Interviewer: What surface of ferredoxin does this minibinder cover?

The target sequence is: MVNKIWFKKWRTEMDFKKYENCIEACHVCAAYCDKCATECLKEDNVKMMAECIRLNMQCAQICRLAASFMAQESEFAHEICRLCADICKKCGDECAKHDAPHCQECAQACHRCAEECAAMAS

The starting binder is: SPEDDEELRRLMRAYRERTARRQREYDALLDEAARTGDRTPVDRHLSEPDDEADRILAEIAEAEARRARRRRR

The two are predicted to dock like this:
Amino acid sequence: MVNKIWFKKWRTEMDFKKYENCIEACHVCAAYCDKCATECLKEDNVKMMAECIRLNMQCAQICRLAASFMAQESEFAHEICRLCADICKKCGDECAKHDAPHCQECAQACHRCAEECAAMAS
Amino acid sequence: SPEDDEELRRLMRAYRERTARRQREYDALLDEAARTGDRTPVDRHLSEPDDEADRILAEIAEAEARRARRRRR
């Protein structure tokens, strides 16, 4: 009873679909960033991948934090999303420079997440 | 609490400032490498972890956790 009424009110008074889409994009991005960093460490020329690895690790962390803020309805969700959008854009742009499939897949997830987080922050 | 809110804002500003400074340092090193053909300073920069940025992000997470616990009381 209480959970049903709470869910109805939450969906009606808040743009739950907007939050849900952004939260999902953040989780997907974090997963691809963790995978990309792990795969980059296996590259023969790990040194050339160092900036990509660094940004992937930062991006995964900020994405998980942003999803948590949104899920908890923190009044700072929009502010953390601005930070997330900035980092995801930088990470996506760096990953896009590399031909490896894990880098290209990560770039797509990061750019999508940056768009969703930027829209949430505005 | 107003103190908790201000701490979180301060940490977010510090994170933004730190990441911006790191980016400017990297861009400057890239420009120098393009002029000299010597990539060694860029490679050194990339090999150094950004422990300060990581610490600030952890502090942001902890500060929000404290705010959340107090709001649930």

Designer: A mostly helical face. Binder helices 1 and 3 lie against a hydrophobic patch formed by the target's L65, F69, F76, I80 and L83, with charged and polar residues nearby. Every structure and binding effect here is computed, so however plausible, none is a measurement. Each design is compared with the template, the best so far.

Interviewer: What does A68D do in binder helix 3?

Designer: Predicted binding is reduced. The alanine only grazes target Q72, and with aspartate no reliable pose emerges. A charge may be unwelcome here, or aspartate may weaken the helix.

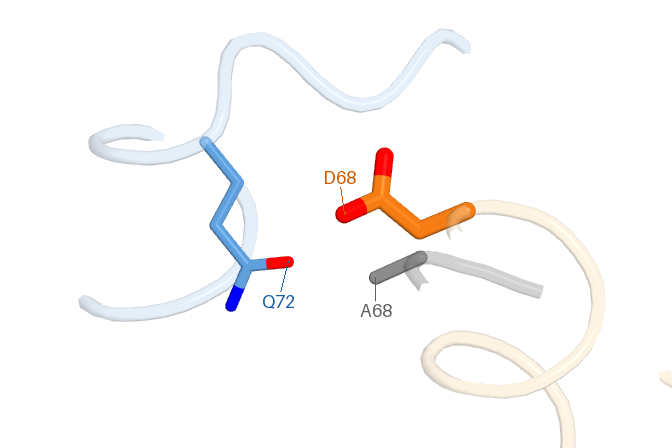
A68D near target Q72, with the old side chain gray, the new one orange and target residues blue. In every panel, a dashed line is a polar contact in that particular model; the text goes by what most predictions agree on, which may be fewer bonds.

Interviewer: And D54S, in the same helix?

Designer: It greatly improves predicted binding and becomes the template. The aspartate hardly reaches target Q61, whereas serine makes hydrogen bonds to it, one involving backbone. A small, neutral side chain probably lets the helix settle closer.

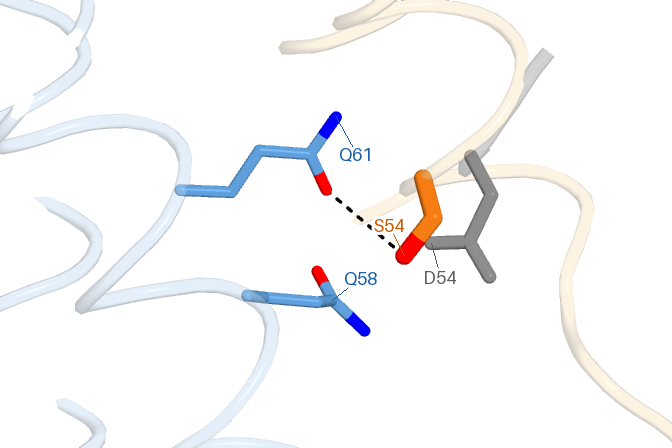
D54S with target Q58 and Q61.

Interviewer: What about I60V+E64L?

Designer: Predicted binding is sharply reduced. In the template, binder I60 rests on target L65 and F69, while binder E64 lies against F69 and hydrogen-bonds to target S74. Valine shortens the reach and leucine cannot make that bond, but the new pose is uncertain and either edit could be responsible.

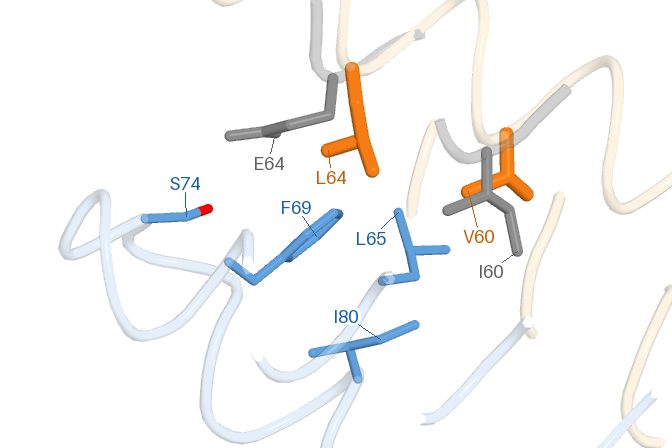
I60V+E64L laid onto the earlier pose, with target L65, F69, S74 and I80.

Interviewer: How does A61P+R67H fare?

Designer: Predicted binding is heavily reduced, with no dependable pose. Binder A61 only brushes target L65, but proline tends to break helices. Binder R67 forms a salt bridge with target E75 and covers F76, roles that the shorter, mostly neutral histidine may fill poorly. The two effects cannot be separated.

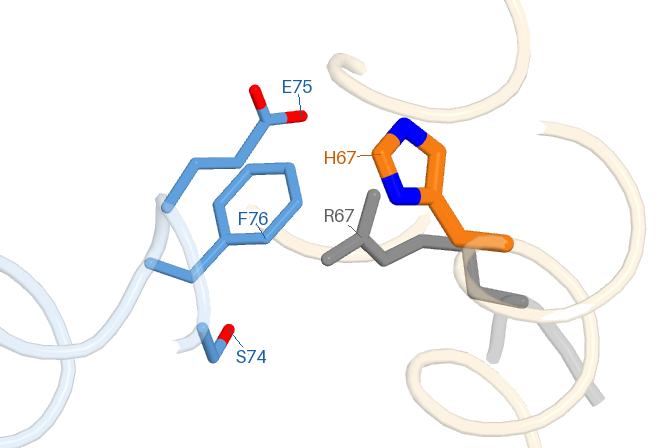
R67H with target S74, E75 and F76.

Interviewer: What happens with D50N, in the binder loop before helix 3?

Designer: Predicted binding is improved, and the edit joins the template. A salt bridge with target R54 gives way to a faint contact, while binder R16 gains packing against target R82. These contacts don't readily explain the gain, though an exposed salt bridge can be worth little.

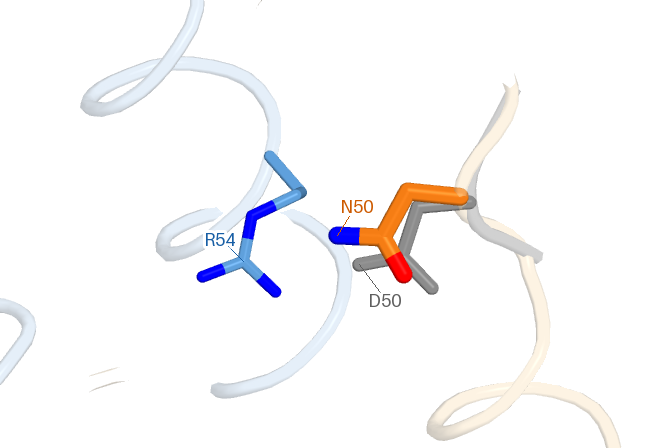
D50N with target R54.

Interviewer: And T19M, in helix 1?

Designer: That reduces predicted binding. Methionine keeps threonine's contact with target I87 and also reaches Q58, but binder Y15 loses its packing on Q58. The longer side chain may crowd its neighbour.

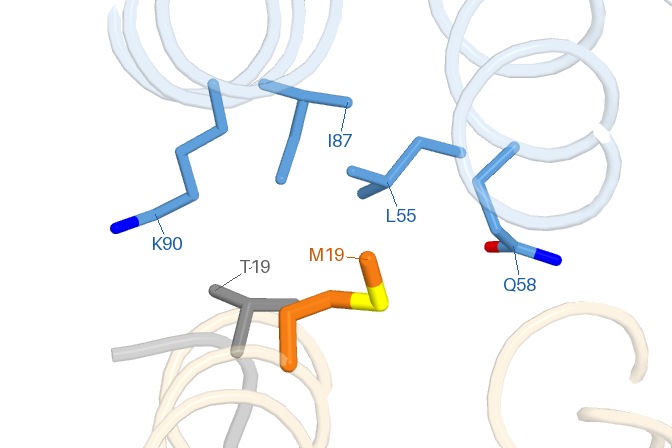
T19M with target L55, Q58, I87 and K90.

Interviewer: What comes of Y26F+E64Q?

Designer: A large reduction in predicted binding. Binder F26 still lies against target E51 but loses tyrosine's packing and hydrogen bond with E94. Binder Q64 keeps target F69 and S74 and adds a hydrogen bond to Q72. Binder Y15 also lets go of target Q58. This pair alone cannot assign the loss.

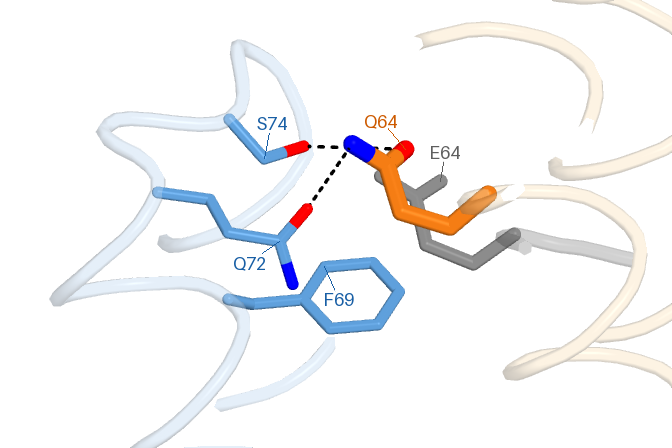
E64Q with target F69, Q72 and S74.

Interviewer: And Y26K?

Designer: Predicted binding is reduced. Lysine forms a salt bridge with target E51, but gives up the ring's contacts with E51 and E94 and sits near the target's positive K97. The bridge apparently cannot replace tyrosine.

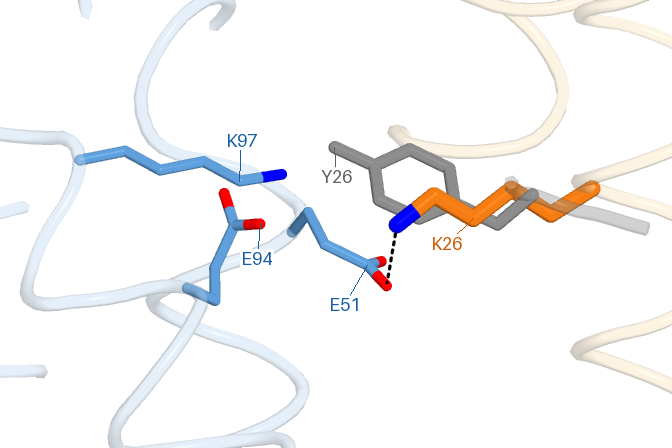
Y26K with target E51, E94 and K97.

Interviewer: What does Y15F do in helix 1?

Designer: It leaves predicted binding essentially unchanged, so the template stays. Phenylalanine keeps the packing against target Q58, I62, L83 and I87, losing only the hydrogen bond to Q58. The hydroxyl seems dispensable.

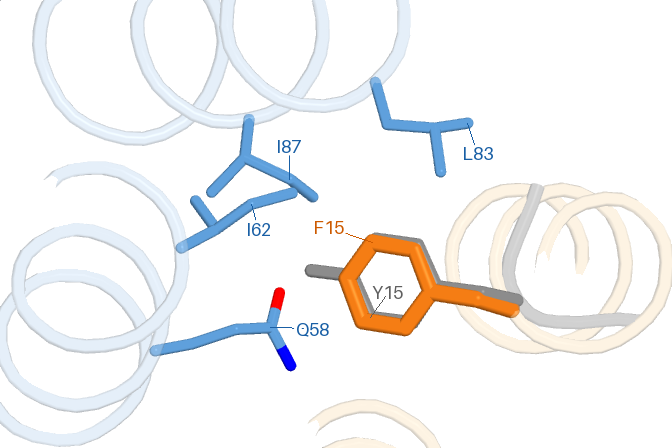
Y15F with target Q58, I62, L83 and I87.

Interviewer: How about M12I+L30D, both in helix 1?

Designer: Together they reduce predicted binding. Binder residue 12 shifts from target F69, I80 and L83 to F76, E79 and I80, and binder Y15 loses much of its packing. Binder D30 turns a marginal contact with target K97 into a salt bridge, yet the pair still loses ground.

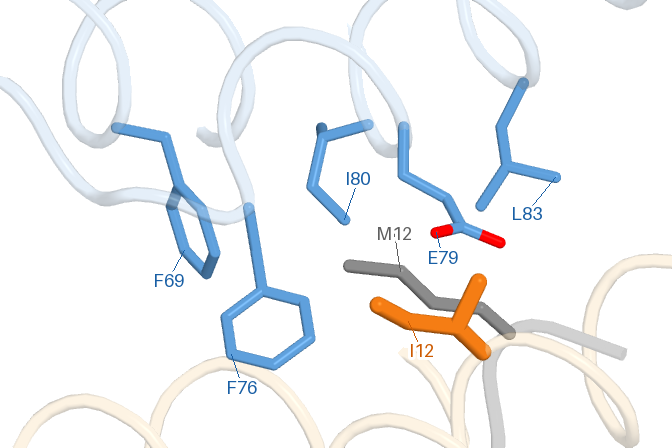
M12I with target F69, F76, E79, I80 and L83.

Interviewer: What does E64Q do alone?

Designer: Predicted binding is about the same, and the edit is not kept. Glutamine stays against target F69 and moves the hydrogen bond from S74 to Q72. That points to Y26F, alone or in combination, for the earlier loss. However, binder Y26 loses its hydrogen bond to target E94 here too, so that bond is an insufficient explanation.

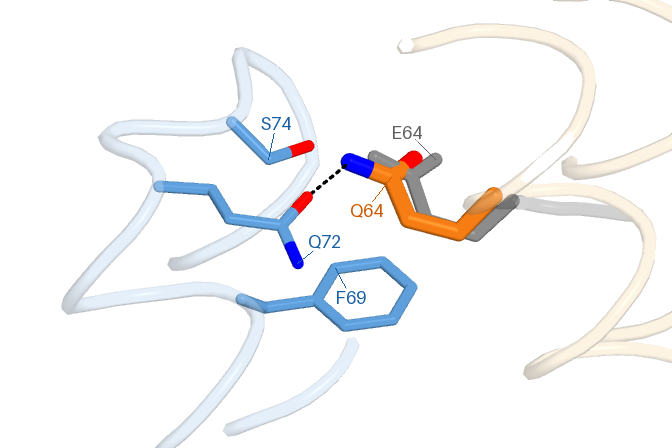
E64Q with target F69, Q72 and S74.

Interviewer: And L30R+L46A?

Designer: Predicted binding is improved, and both enter the template. Binder A46, in helix 2, keeps leucine's contacts with target A50 and E51, while binder N50 gains hydrogen bonds to the side chain and backbone of target R54. Binder R30 sits near target K97, a like charge. The smaller alanine may allow a closer fit, but neither edit can take the credit alone.

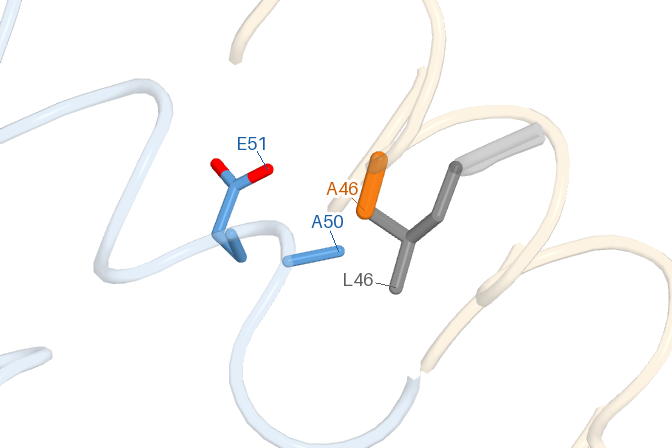
L46A with target A50 and E51.

Interviewer: What about M12I by itself?

Designer: There is little change in predicted binding, so methionine stays. Isoleucine keeps target I80 and gains F76, while losing F69, E79 and L83. Either hydrophobic residue seems to serve. This casts suspicion on L30D in the earlier pair, although the template has since changed.

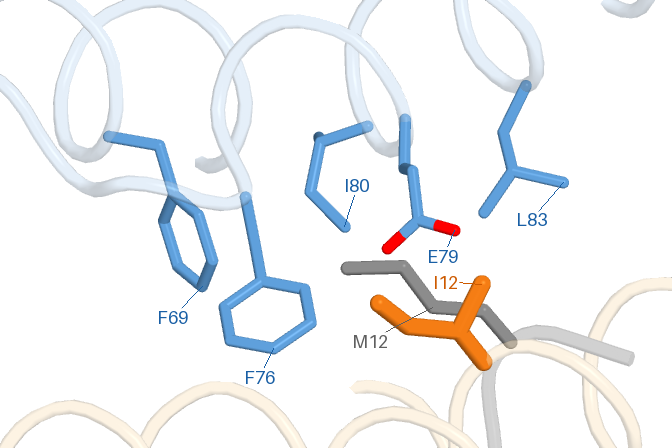
M12I with target F69, F76, E79, I80 and L83.

Interviewer: How does A61L fare?

Designer: Predicted binding is greatly reduced, and no trustworthy pose appears. Although the binder's alanine makes only slight contact with target L65, there may be no room for anything larger.

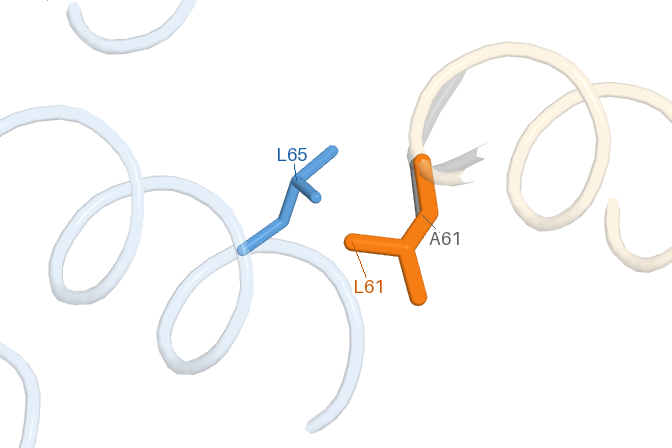
A61L with target L65.

Interviewer: And R22W+Q23E, in helix 1?

Designer: The pair strongly reduces predicted binding. Tryptophan keeps contact with target R54 while removing a like charge, and glutamate adds a salt bridge to its packing on target K90. Both look favorable, but binder N50 loses its hydrogen bonds to R54. The bulky ring might disturb that area, though the cause is unresolved.

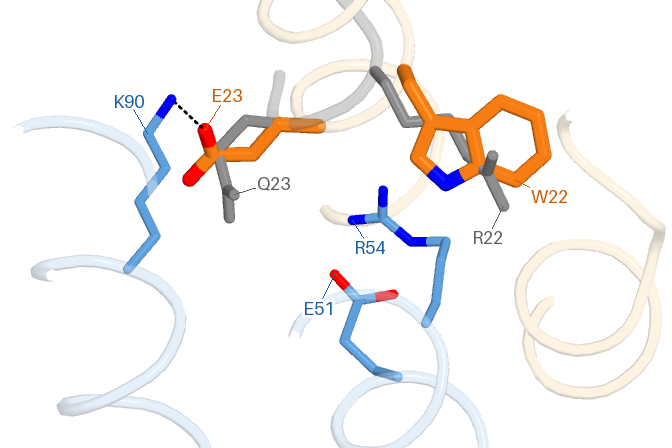
R22W+Q23E with target E51, R54 and K90.

Interviewer: What does Y26K do on this template?

Designer: Again, predicted binding is reduced. Lysine keeps the packing against target E51 and adds a salt bridge, so the contacts don't explain the loss. All the replacements tried at this position suggest a preference for tyrosine.

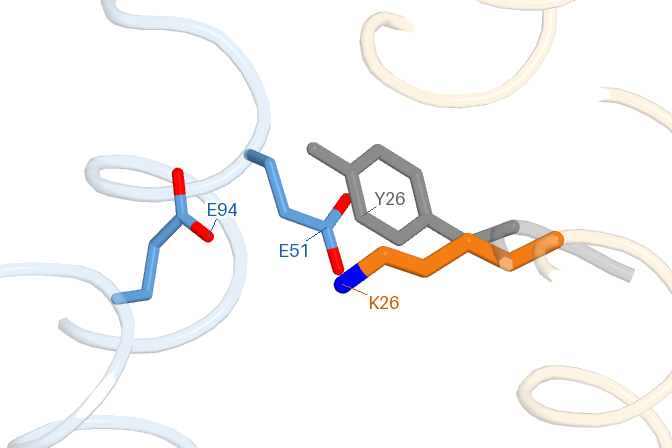
Y26K with target E51 and E94.

Interviewer: And D5N, near the start of helix 1?

Designer: Predicted binding is effectively unchanged, so it is not adopted. Asparagine stays on target F76 and removes a negative charge near E75. That repulsion is probably weak at this edge.

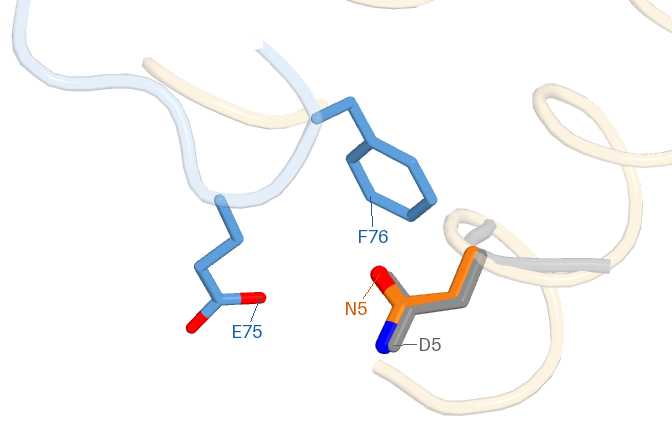
D5N with target E75 and F76.

Interviewer: What about L57M, in helix 3?

Designer: It makes no real difference to predicted binding, and leucine remains. Both side chains rest on target Q61 and I62. Binder S54 loses its backbone hydrogen bond to Q61, at no evident cost.

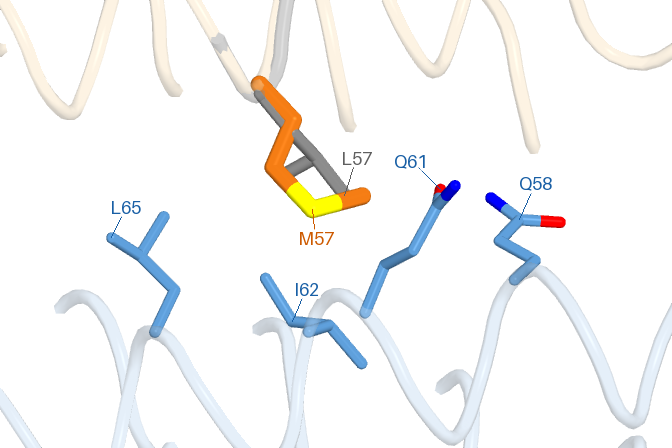
L57M with target Q58, Q61, I62 and L65.

Interviewer: And Q23D+H45W?

Designer: Predicted binding is more or less unchanged, and the template stands. Binder D23 contacts target K90 as glutamine does, and W45 just reaches target E51, where histidine has no lasting contact. Binder N50 loses its hold on target R54, while binder R22 and Y26 gain bonds to target E51 and E94, perhaps in compensation.

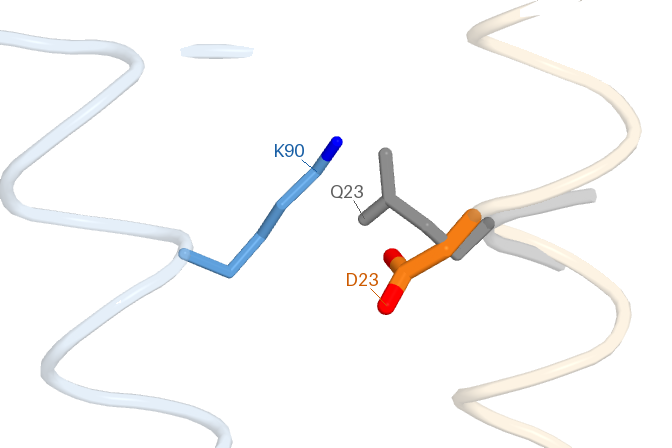
Q23D with target K90.

Interviewer: Which design is best overall?

Designer: The one carrying L30R+L46A+D50N+D54S. Its predicted binding is greatly improved over the start, and its modelled interface is confident.

Its sequence is: SPEDDEELRRLMRAYRERTARRQREYDALRDEAARTGDRTPVDRHASEPNDEASRILAEIAEAEARRARRRRR

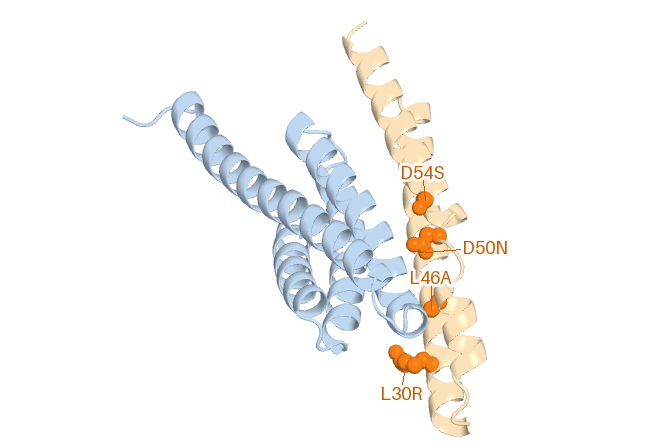
The final complex, with the target pale blue, the binder pale orange and side chains that differ from the start as orange spheres.

Interviewer: What does this target want from a binder?

Designer: The predictions favor hydrophobic cover for its central patch, from binder L8, M12, Y15, L57 and I60. Isoleucine serves at 12, phenylalanine at 15 and methionine at 57. Beside these, binder 64 can be glutamate or glutamine, and binder R67 pairs with target E75.

They also favor neutral polar residues at two formerly acidic binder positions: serine at 54, facing target Q61, and asparagine at 50, facing target R54. Binder A46 and R30 are supported only as a pair.

Keep binder Y26, T19 and the small A61, and avoid aspartate at 68. Be wary of adding bulk or salt bridges just because a partner is near, since extra contacts here often accompany weaker predicted binding.